# Nanobody mutations against a response regulator receiver protein

The target is a response regulator receiver protein from Desulfovibrionales.

Target sequence: MDDTLRVLLVDDEESYLETAAKIFRRKGIDVELCSIGKNVVDILKDKRCQVVVLDLKMPGMTGQEVLREIKGSLPAVQVIILTGHATSDDAAVCLTSGAFDFLIKPIEMSHLLDRVKVAYEMWKLSSDT

Starting nanobody, numbered sequentially along the chain: QVQLVESGGGLVQPGGSLRLSCAASGFLLEGLINGILGWFRQAPGQGLEAVAAIISDSGTAYYADSVKGRFTISRDNSKNTLYLQMNSLRAEDTAVYYCAAISYDPRRGSYSLQYWGQGTLVTVSS

Backbone model:
């Protein structure tokens, strides 16, 4: 099989993950799920996800810490932050740490899907020479 | 007719300094809803990298690790202008630098209200 878009959804609210996964899969997007921040980099290496949708507020390892680990280990992977409550300071920190985008819940799923598709195009450019 | 216009790019030797300016028209830099003012850069064959950001209302600044301690973002609200002071320049800083003003769009639930300049080339070469 050729290189298909695979997205990792990271959020400690498992019901949100299941709902979002159903929508992504109906649109033909392969989806992996993770509710534990420390597992994210290992899953990205194993499953070859190109795009991560990442919540900031998780118990244990925070989304900002996860973002730094992703960019330190797998800089081509594109990270979209999607979080329920955040300040413009949080957004600025994430952007200057290498996040592709910063989105605030609630969000229309069509908008999230559009941002994911653009992030995938960016991954293709940065990983394909 | 919203516009951002960058200036101050050019050729400089390693270790040198440049100051980039970004003049805004059609809106006030200080008037953005949850506004973030930033400098981004794109080197040949690379993706877009956020270099520095300043929070429109508080003035708090954030920097990418690659430029921290060398670059300073600032603004002058009376001139409606954003600045990037770049010191101790390295060959790796060679890129087209873009000014951006980013605002929260409550209709979309995201920072999708974005205004971008056309870019100014900075070349660091001996």
């Amino acid at each position: 099989m050729d290189d298909t878009l695979r997205v990792l959804l990271v959020d400690d609210e498992e019901s949100y993950l299941e709902t979002a996964a159903k929508i992504f899969r109906r649109k033909g997007i392969d989806v992996e799920l993770c509710s534990i921040g420390k597992n994210v980099v290992d899953i990205l290496k194993d499953k070859r996800c190109q795009v991560v949708v990442l919540d900031l507020k998780m118990p244990g390892m925070t989304g900002q810490e996860v973002l730094r680990e992703i960019k330190g280990s797998l800089p081509a992977v594109q990270v979209i932050i999607l979080t329920g409550h955040a300040t413009s300071d949080d957004a600025a920190v994430c952007l200057t740490s290498g996040a592709f985008d910063f989105l605030i819940k609630p969000i229309e799923m069509s908008h999230l899907l559009d941002r994911v598709k653009v992030a995938y195009e960016m991954w293709k450019l940065s990983s394909d020479t | 007719q919203v516009q951002l216009v960058e200036s101050g790019g050019g050729l400089v030797q390693p270790g040198g300094s440049l100051r980039l300016s970004c003049a805004a028209s059609g809106f006030l830099l200080e008037g953005l809803i949850n506004g973030i003012l930033g400098w981004f850069r794109q080197a040949p064959g690379q993706g877009l990298e956020a270099v520095a950001a300043i929070i429109s209302d508080s003035g708090t600044a954030y920097y990418a690790d690659s430029v921290k301690g060398r670059f300073t973002i600032s603004r002058d609200n009376s001139k409606n202008t954003l600045y990037l002071q770049m010191n101790s320049l390295r060959a790796e800083d060679t890129a087209v630098y873009y000014c951006a003003a980013i605002s929260y769009d409550p209709r979309r639930g995201s920072y999708s209200l974005q205004y971008w300049g056309q870019g100014t080339l900075v070349t660091v070469s001996s």

All structures and binding effects below come from computation, not from measurement.

## Round 1: T60I

T60I is predicted to be binding-neutral. Binder Thr60, in CDR2, only grazes target Asp89, and isoleucine does the same. Trading a hydroxyl group for more hydrocarbon probably matters little where the side chain hardly meets the target. The starting design remains the parent sequence, the one on which the next mutation is made.

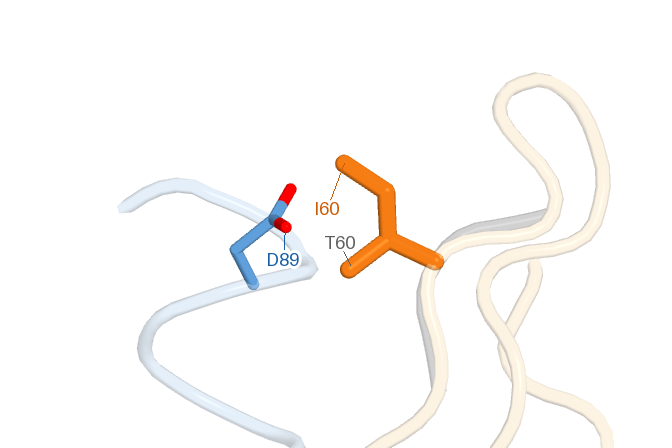
T60I beside target Asp89, with the old side chain in gray, the new one in orange and the target in blue. These views use one predicted model apiece and draw its polar contacts as dashes; some don't hold up in repeat predictions, and the text doesn't count them.

## Round 2: I55L

Against the target, the I55L variant is predicted to perform worse than the parent sequence. Binder Ile55, in CDR2, rests against Ser88 and Asp89 on a target helix, and leucine keeps both contacts. The differences lie elsewhere: binder Ile36 loses its contact with target Ser88, binder Ala50 loses target Leu95, and binder Arg108 loses its hydrogen bond to target His111. Binder Tyr111 gains a backbone hydrogen bond with target Phe102.

Leucine matches isoleucine in size but branches one carbon farther out, and that change of shape may shift how the whole nanobody sits. Ile55 stays.

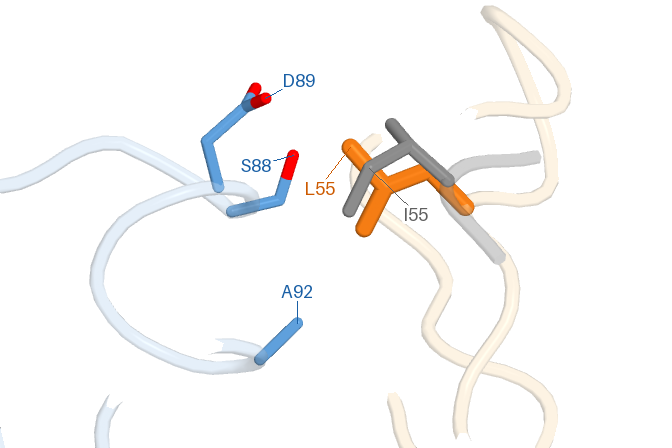
I55L with target Ser88, Asp89 and Ala92.

## Round 3: G109I

Predicted affinity for the G109I variant stays about the same. Binder Gly109, in CDR3, makes a backbone-to-backbone hydrogen bond with Ile104 on a target strand. Isoleucine preserves this bond and adds side-chain contact with target Ile104 and Pro106. Binder Tyr111 also gains hydrogen bonds to the backbones of target Ser88 and Phe102.

The position evidently has room for a side chain, but the contacts do not explain why these additions bring no benefit. The mutation is not kept.

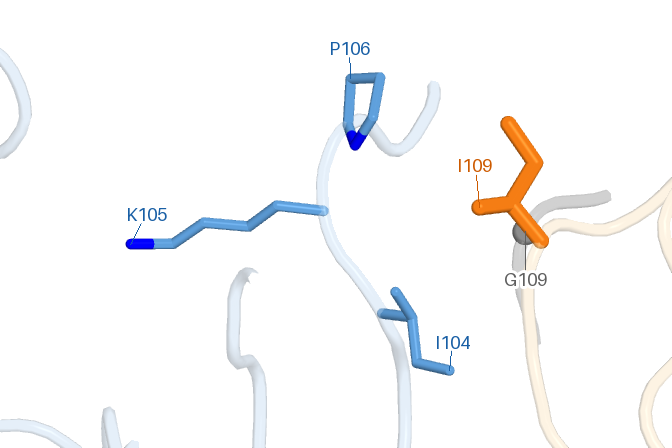
G109I with target Ile104, Lys105 and Pro106.

## Round 4: I55K

I55K is a large predicted loss for binding. Binder Ile55 lies against target Ser88 and Asp89, whereas the lysine variant cannot be placed reliably on the target, so its contacts are unknown.

A positive charge near an aspartate can look attractive on paper. Lysine, however, is long, flexible and costly to remove from water, and it plausibly cannot replace the compact nonpolar surface of isoleucine. The parent sequence is unchanged.

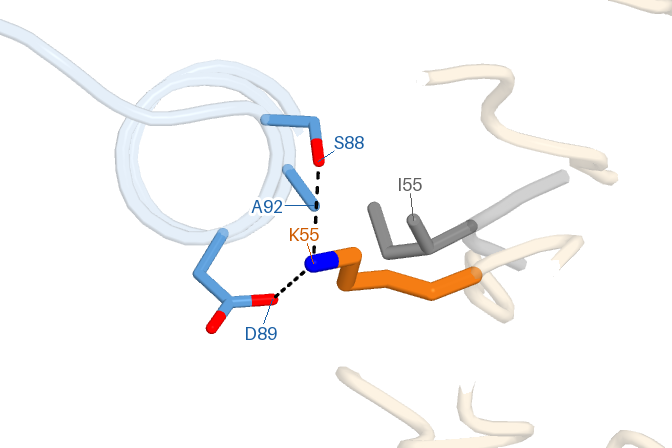
I55K with target Ser88, Asp89 and Ala92.

## Round 5: R108K

The R108K variant is predicted to perform on par with the parent sequence. Binder Arg108, in CDR3, leans on His111 in a target helix and forms a hydrogen bond with it. Lysine keeps the positive charge but only brushes target Ile107 and His111.

Since the hydrogen bond disappears at no clear cost, it probably contributes little. Exposed polar bonds often behave this way, because water can satisfy both partners. Lysine is not carried forward.

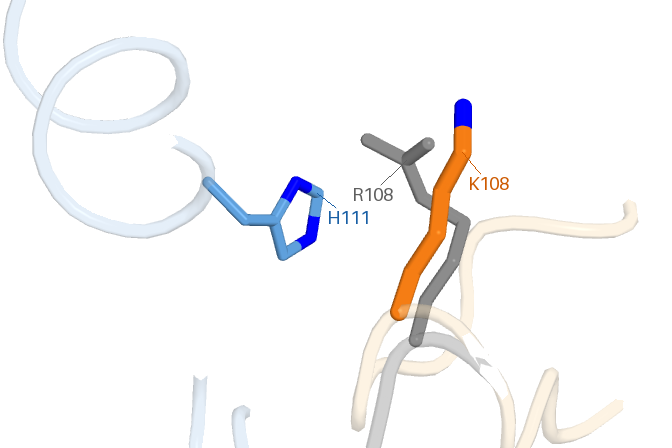
R108K beside target His111.

## Round 6: I55M

Predicted affinity for the I55M variant goes down. The variant has no dependable bound structure, so we cannot tell what becomes of the contacts that binder Ile55 makes with target Ser88 and Asp89.

Methionine is hydrophobic, but unbranched and flexible. With leucine, lysine and methionine all falling short, a reasonable inference is that this spot on the helix favors the particular shape of isoleucine, which branches close to the backbone. Ile55 is retained.

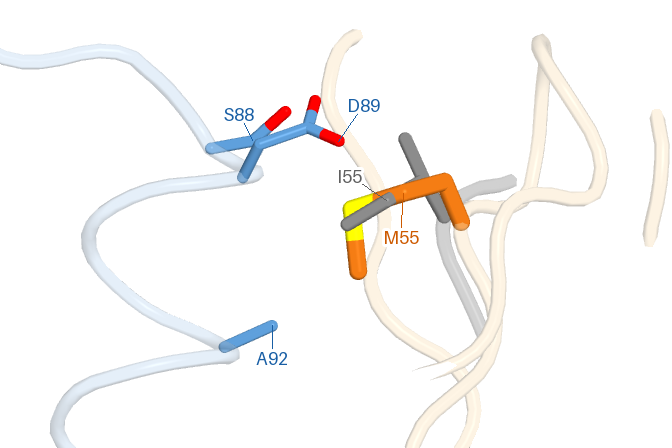
I55M with target Ser88, Asp89 and Ala92.

## Round 7: R108Y

R108Y is a predicted gain for binding. Tyrosine gives up the hydrogen bond that binder Arg108 makes to target His111, yet still sits against that residue. Nearby, binder Tyr111 gains a hydrogen bond to the backbone of target Ser88 and a backbone-to-backbone bond with target Phe102.

A flat, rigid ring may be a better partner for histidine than the flexible chain of arginine or lysine. The new bonds from binder Tyr111 may help, but they also appear with the neutral G109I mutation, so they are unlikely to be the whole explanation. R108Y joins the parent sequence.

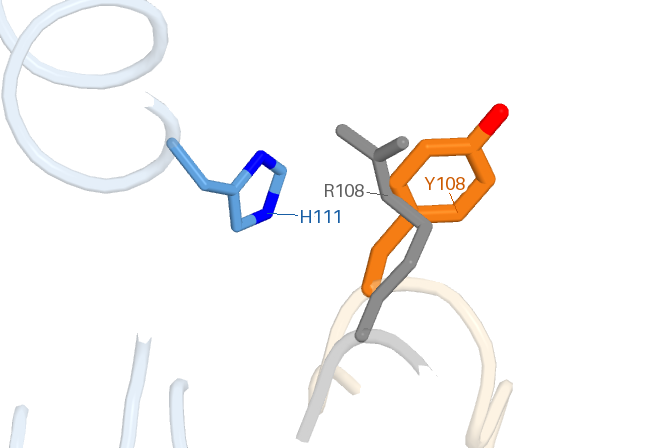
R108Y beside target His111.

## Round 8: I36W

In the prediction, the I36W variant performs worse than the parent sequence. Binder Ile36, in CDR1, now nestles against Ser88, Ala91 and Ala92 of the target helix. Tryptophan keeps target Ser88 and Ala92 and reaches Leu95, but loses Ala91.

Serine and alanine are small, so they let a partner come close to the helix backbone. A bulky indole ring probably fits that surface less snugly than isoleucine does. The mutation is dropped.

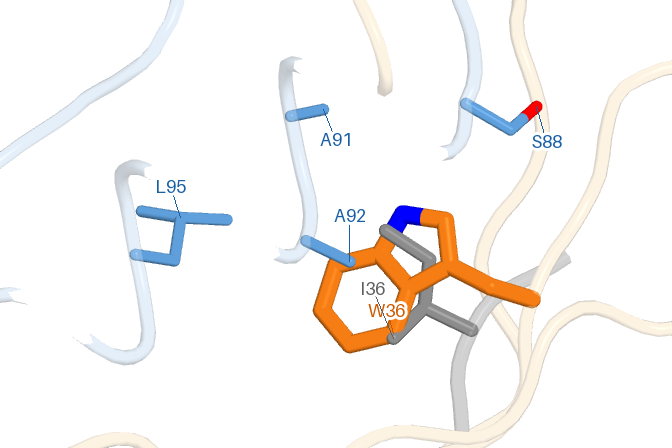
I36W with target Ser88, Ala91, Ala92 and Leu95.

## Round 9: S110T

Predicted affinity for the S110T variant falls. Binder Ser110, in CDR3, sits against Leu103 on the target strand. Threonine makes only glancing contact with target Asp101, Phe102 and Leu103.

The mutation adds just one methyl group, but it does so between binder residues 109 and 111, which both pair with the target backbone. There may be little room for a branched side chain in such a closely held segment. Ser110 stays.

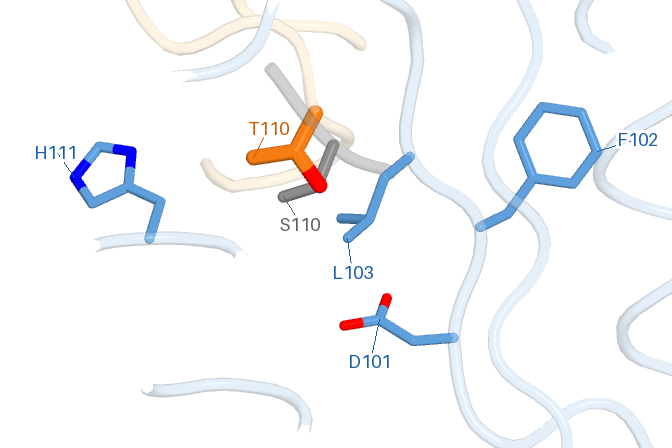
S110T with target Asp101, Phe102, Leu103 and His111.

## Round 10: I36D

I36D is computed to be a large loss for binding. Binder Ile36 covers target Ser88, Ala91 and Ala92, while the aspartate variant yields no trustworthy arrangement of the complex.

The likely difficulty is chemical. A carboxylate here would have to shed water against a mostly nonpolar patch, and none of these three target residues offers a compensating charge. The parent sequence keeps Ile36.

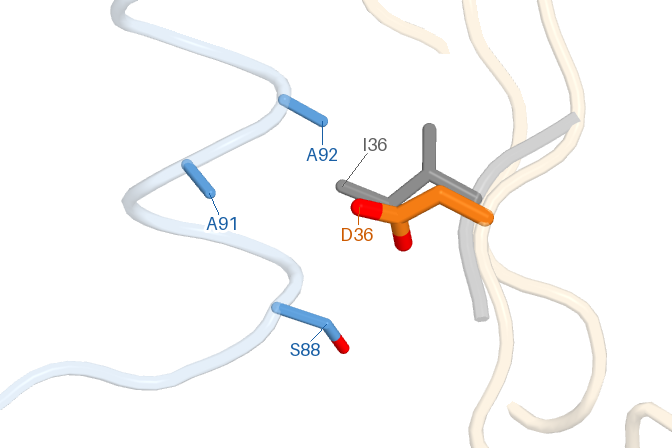
I36D laid onto the pose of the parent sequence, with target Ser88, Ala91 and Ala92.

## Round 11: Y62K

Against the target, the Y62K variant is expected to perform worse than the parent sequence. Binder Tyr62, in CDR2, hydrogen-bonds to target Asp89 and lies across Asp89, Ala92 and Val93 of the helix. Lysine forms a salt bridge with target Asp89 and still contacts Ala92 and Val93.

A salt bridge is therefore no guarantee of improvement. Tyrosine supplies a polar tip and a broad, rigid face together, and a thin, mobile lysine probably covers the helix less well. Tyr62 is retained.

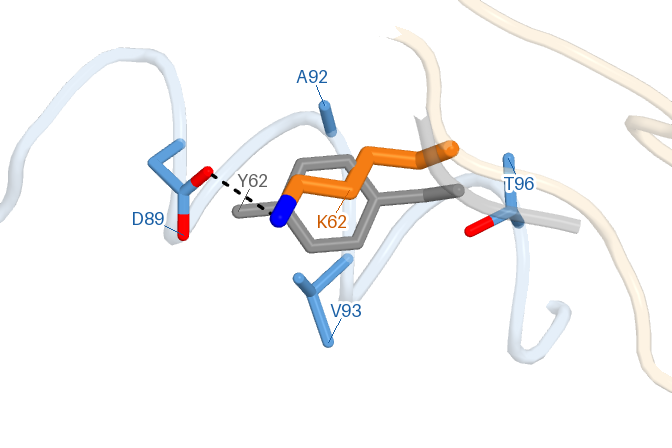
Y62K with target Asp89, Ala92, Val93 and Thr96.

## Round 12: G109N

Predicted affinity for the G109N variant goes up. Asparagine keeps the backbone-to-backbone bond between binder position 109 and target Ile104. Its side chain also touches Ile104 and adds hydrogen bonds to the backbones of target Ile104 and Pro106.

A short amide is well suited to meeting exposed backbone groups where a strand runs into a loop. Isoleucine, tested on an earlier parent sequence, offers these same residues only a nonpolar side chain and is neutral, which suggests that the polar bonds make the difference. The parent sequence becomes R108Y+G109N.

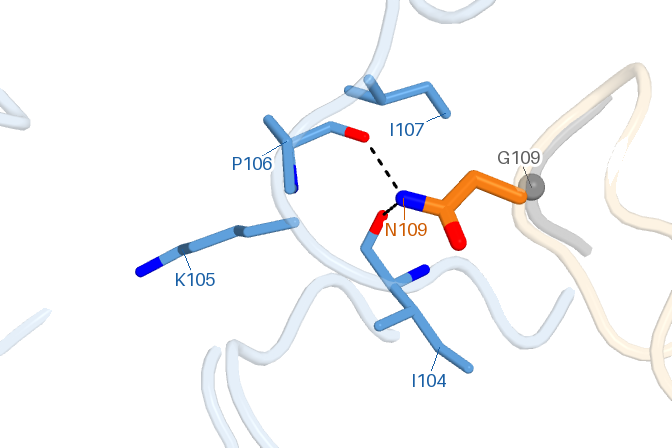
G109N with target Ile104, Lys105, Pro106 and Ile107.

## Round 13: L113V

L113V is a modelled gain for binding. Neither leucine nor valine at this CDR3 position of the binder makes lasting contact with the target, so the contacts do not explain the result.

The smaller, beta-branched valine might help the loop hold its bound shape, though this is conjecture. The mutation is carried forward, giving R108Y+G109N+L113V.

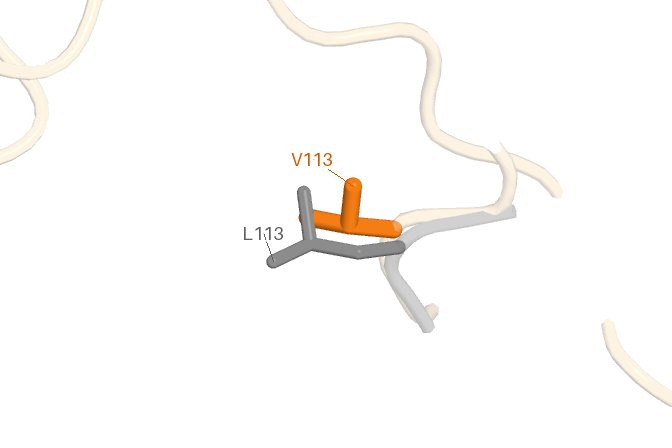
L113V, with no target residue near enough to be drawn.

## Round 14: A53Y

The A53Y variant is predicted to perform far worse than the parent sequence. Binder Ala53, in CDR2, just reaches target Ala92 and Thr96. Tyrosine presses against both and against target Leu95. Elsewhere, binder Tyr111 gains a hydrogen bond to target Ser88, and binder Ile36 loses its contact with target Ala91.

More contact at one position need not mean a better overall fit. A large ring in a space suited to a methyl group may act as a wedge and disturb the neighboring packing. Ala53 stays.

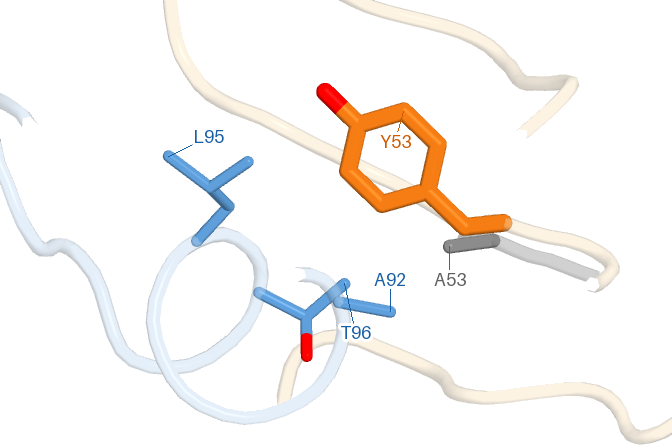
A53Y with target Ala92, Leu95 and Thr96.

## Round 15: N109G

Predicted affinity for the N109G variant drops. Glycine at binder position 109 keeps the backbone-to-backbone bond with target Ile104, but the side-chain bonds from asparagine to the backbones of target Ile104 and Pro106 are gone.

This reversal supports the interpretation of round 12, now with binder Val113 present. The added flexibility of glycine may also play a part. Asn109 is retained.

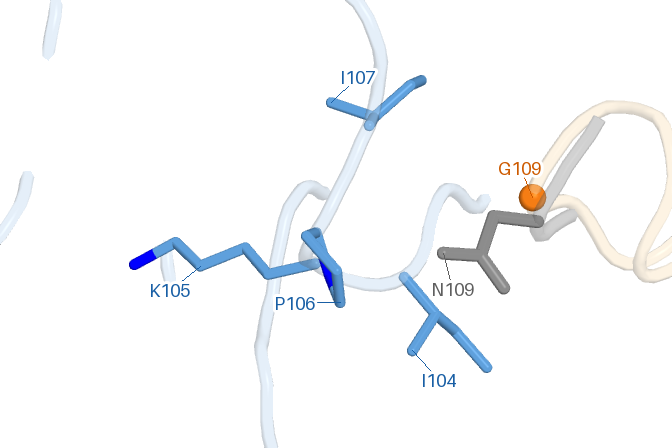
N109G with target Ile104, Lys105, Pro106 and Ile107.

## What this target wants from a binder

The best design in the series is R108Y+G109N+L113V. It is predicted to bind far better than the starting nanobody, and its interface is modelled with confidence.

Final sequence: QVQLVESGGGLVQPGGSLRLSCAASGFLLEGLINGILGWFRQAPGQGLEAVAAIISDSGTAYYADSVKGRFTISRDNSKNTLYLQMNSLRAEDTAVYYCAAISYDPRYNSYSVQYWGQGTLVTVSS

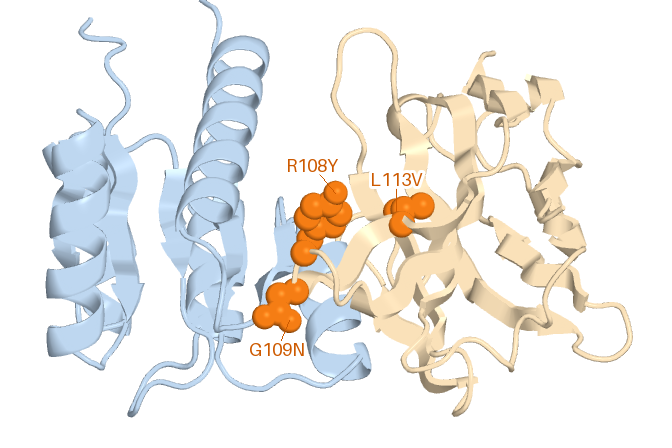
The whole final complex, with the target in pale blue, the binder in pale orange and the side chains that differ from the start as orange spheres.

The predictions favor a binder that engages two main surfaces. The first is the target helix from Ser88 to Thr96, which suits close, mostly nonpolar packing. Here the favored binder residues are isoleucine at 36 and 55, a small alanine at 53, and a tyrosine at 62 that both covers the helix and hydrogen-bonds to target Asp89. In the binder framework, Ala50 touches target Leu95 and Thr96, and Asp65 forms a salt bridge with target Arg68, which also lies near the like charge of binder Lys68. These framework positions are untested.

The second surface is the target strand from Phe102 to Ile104, together with nearby Pro106 and His111, all met by CDR3. On the binder, the predictions favor an aromatic ring at 108, an amide at 109 that reaches the target backbone, a small serine at 110 and, away from the contact surface, valine at 113. Binder Tyr104 rests on target Ile104, and binder Tyr111 bridges the strand and the helix, though neither is varied here.

The predictions argue against extra bulk at binder positions 36, 53 and 110, against the charged residues tried at 36, 55 and 62, and against even conservative replacements for Ile55.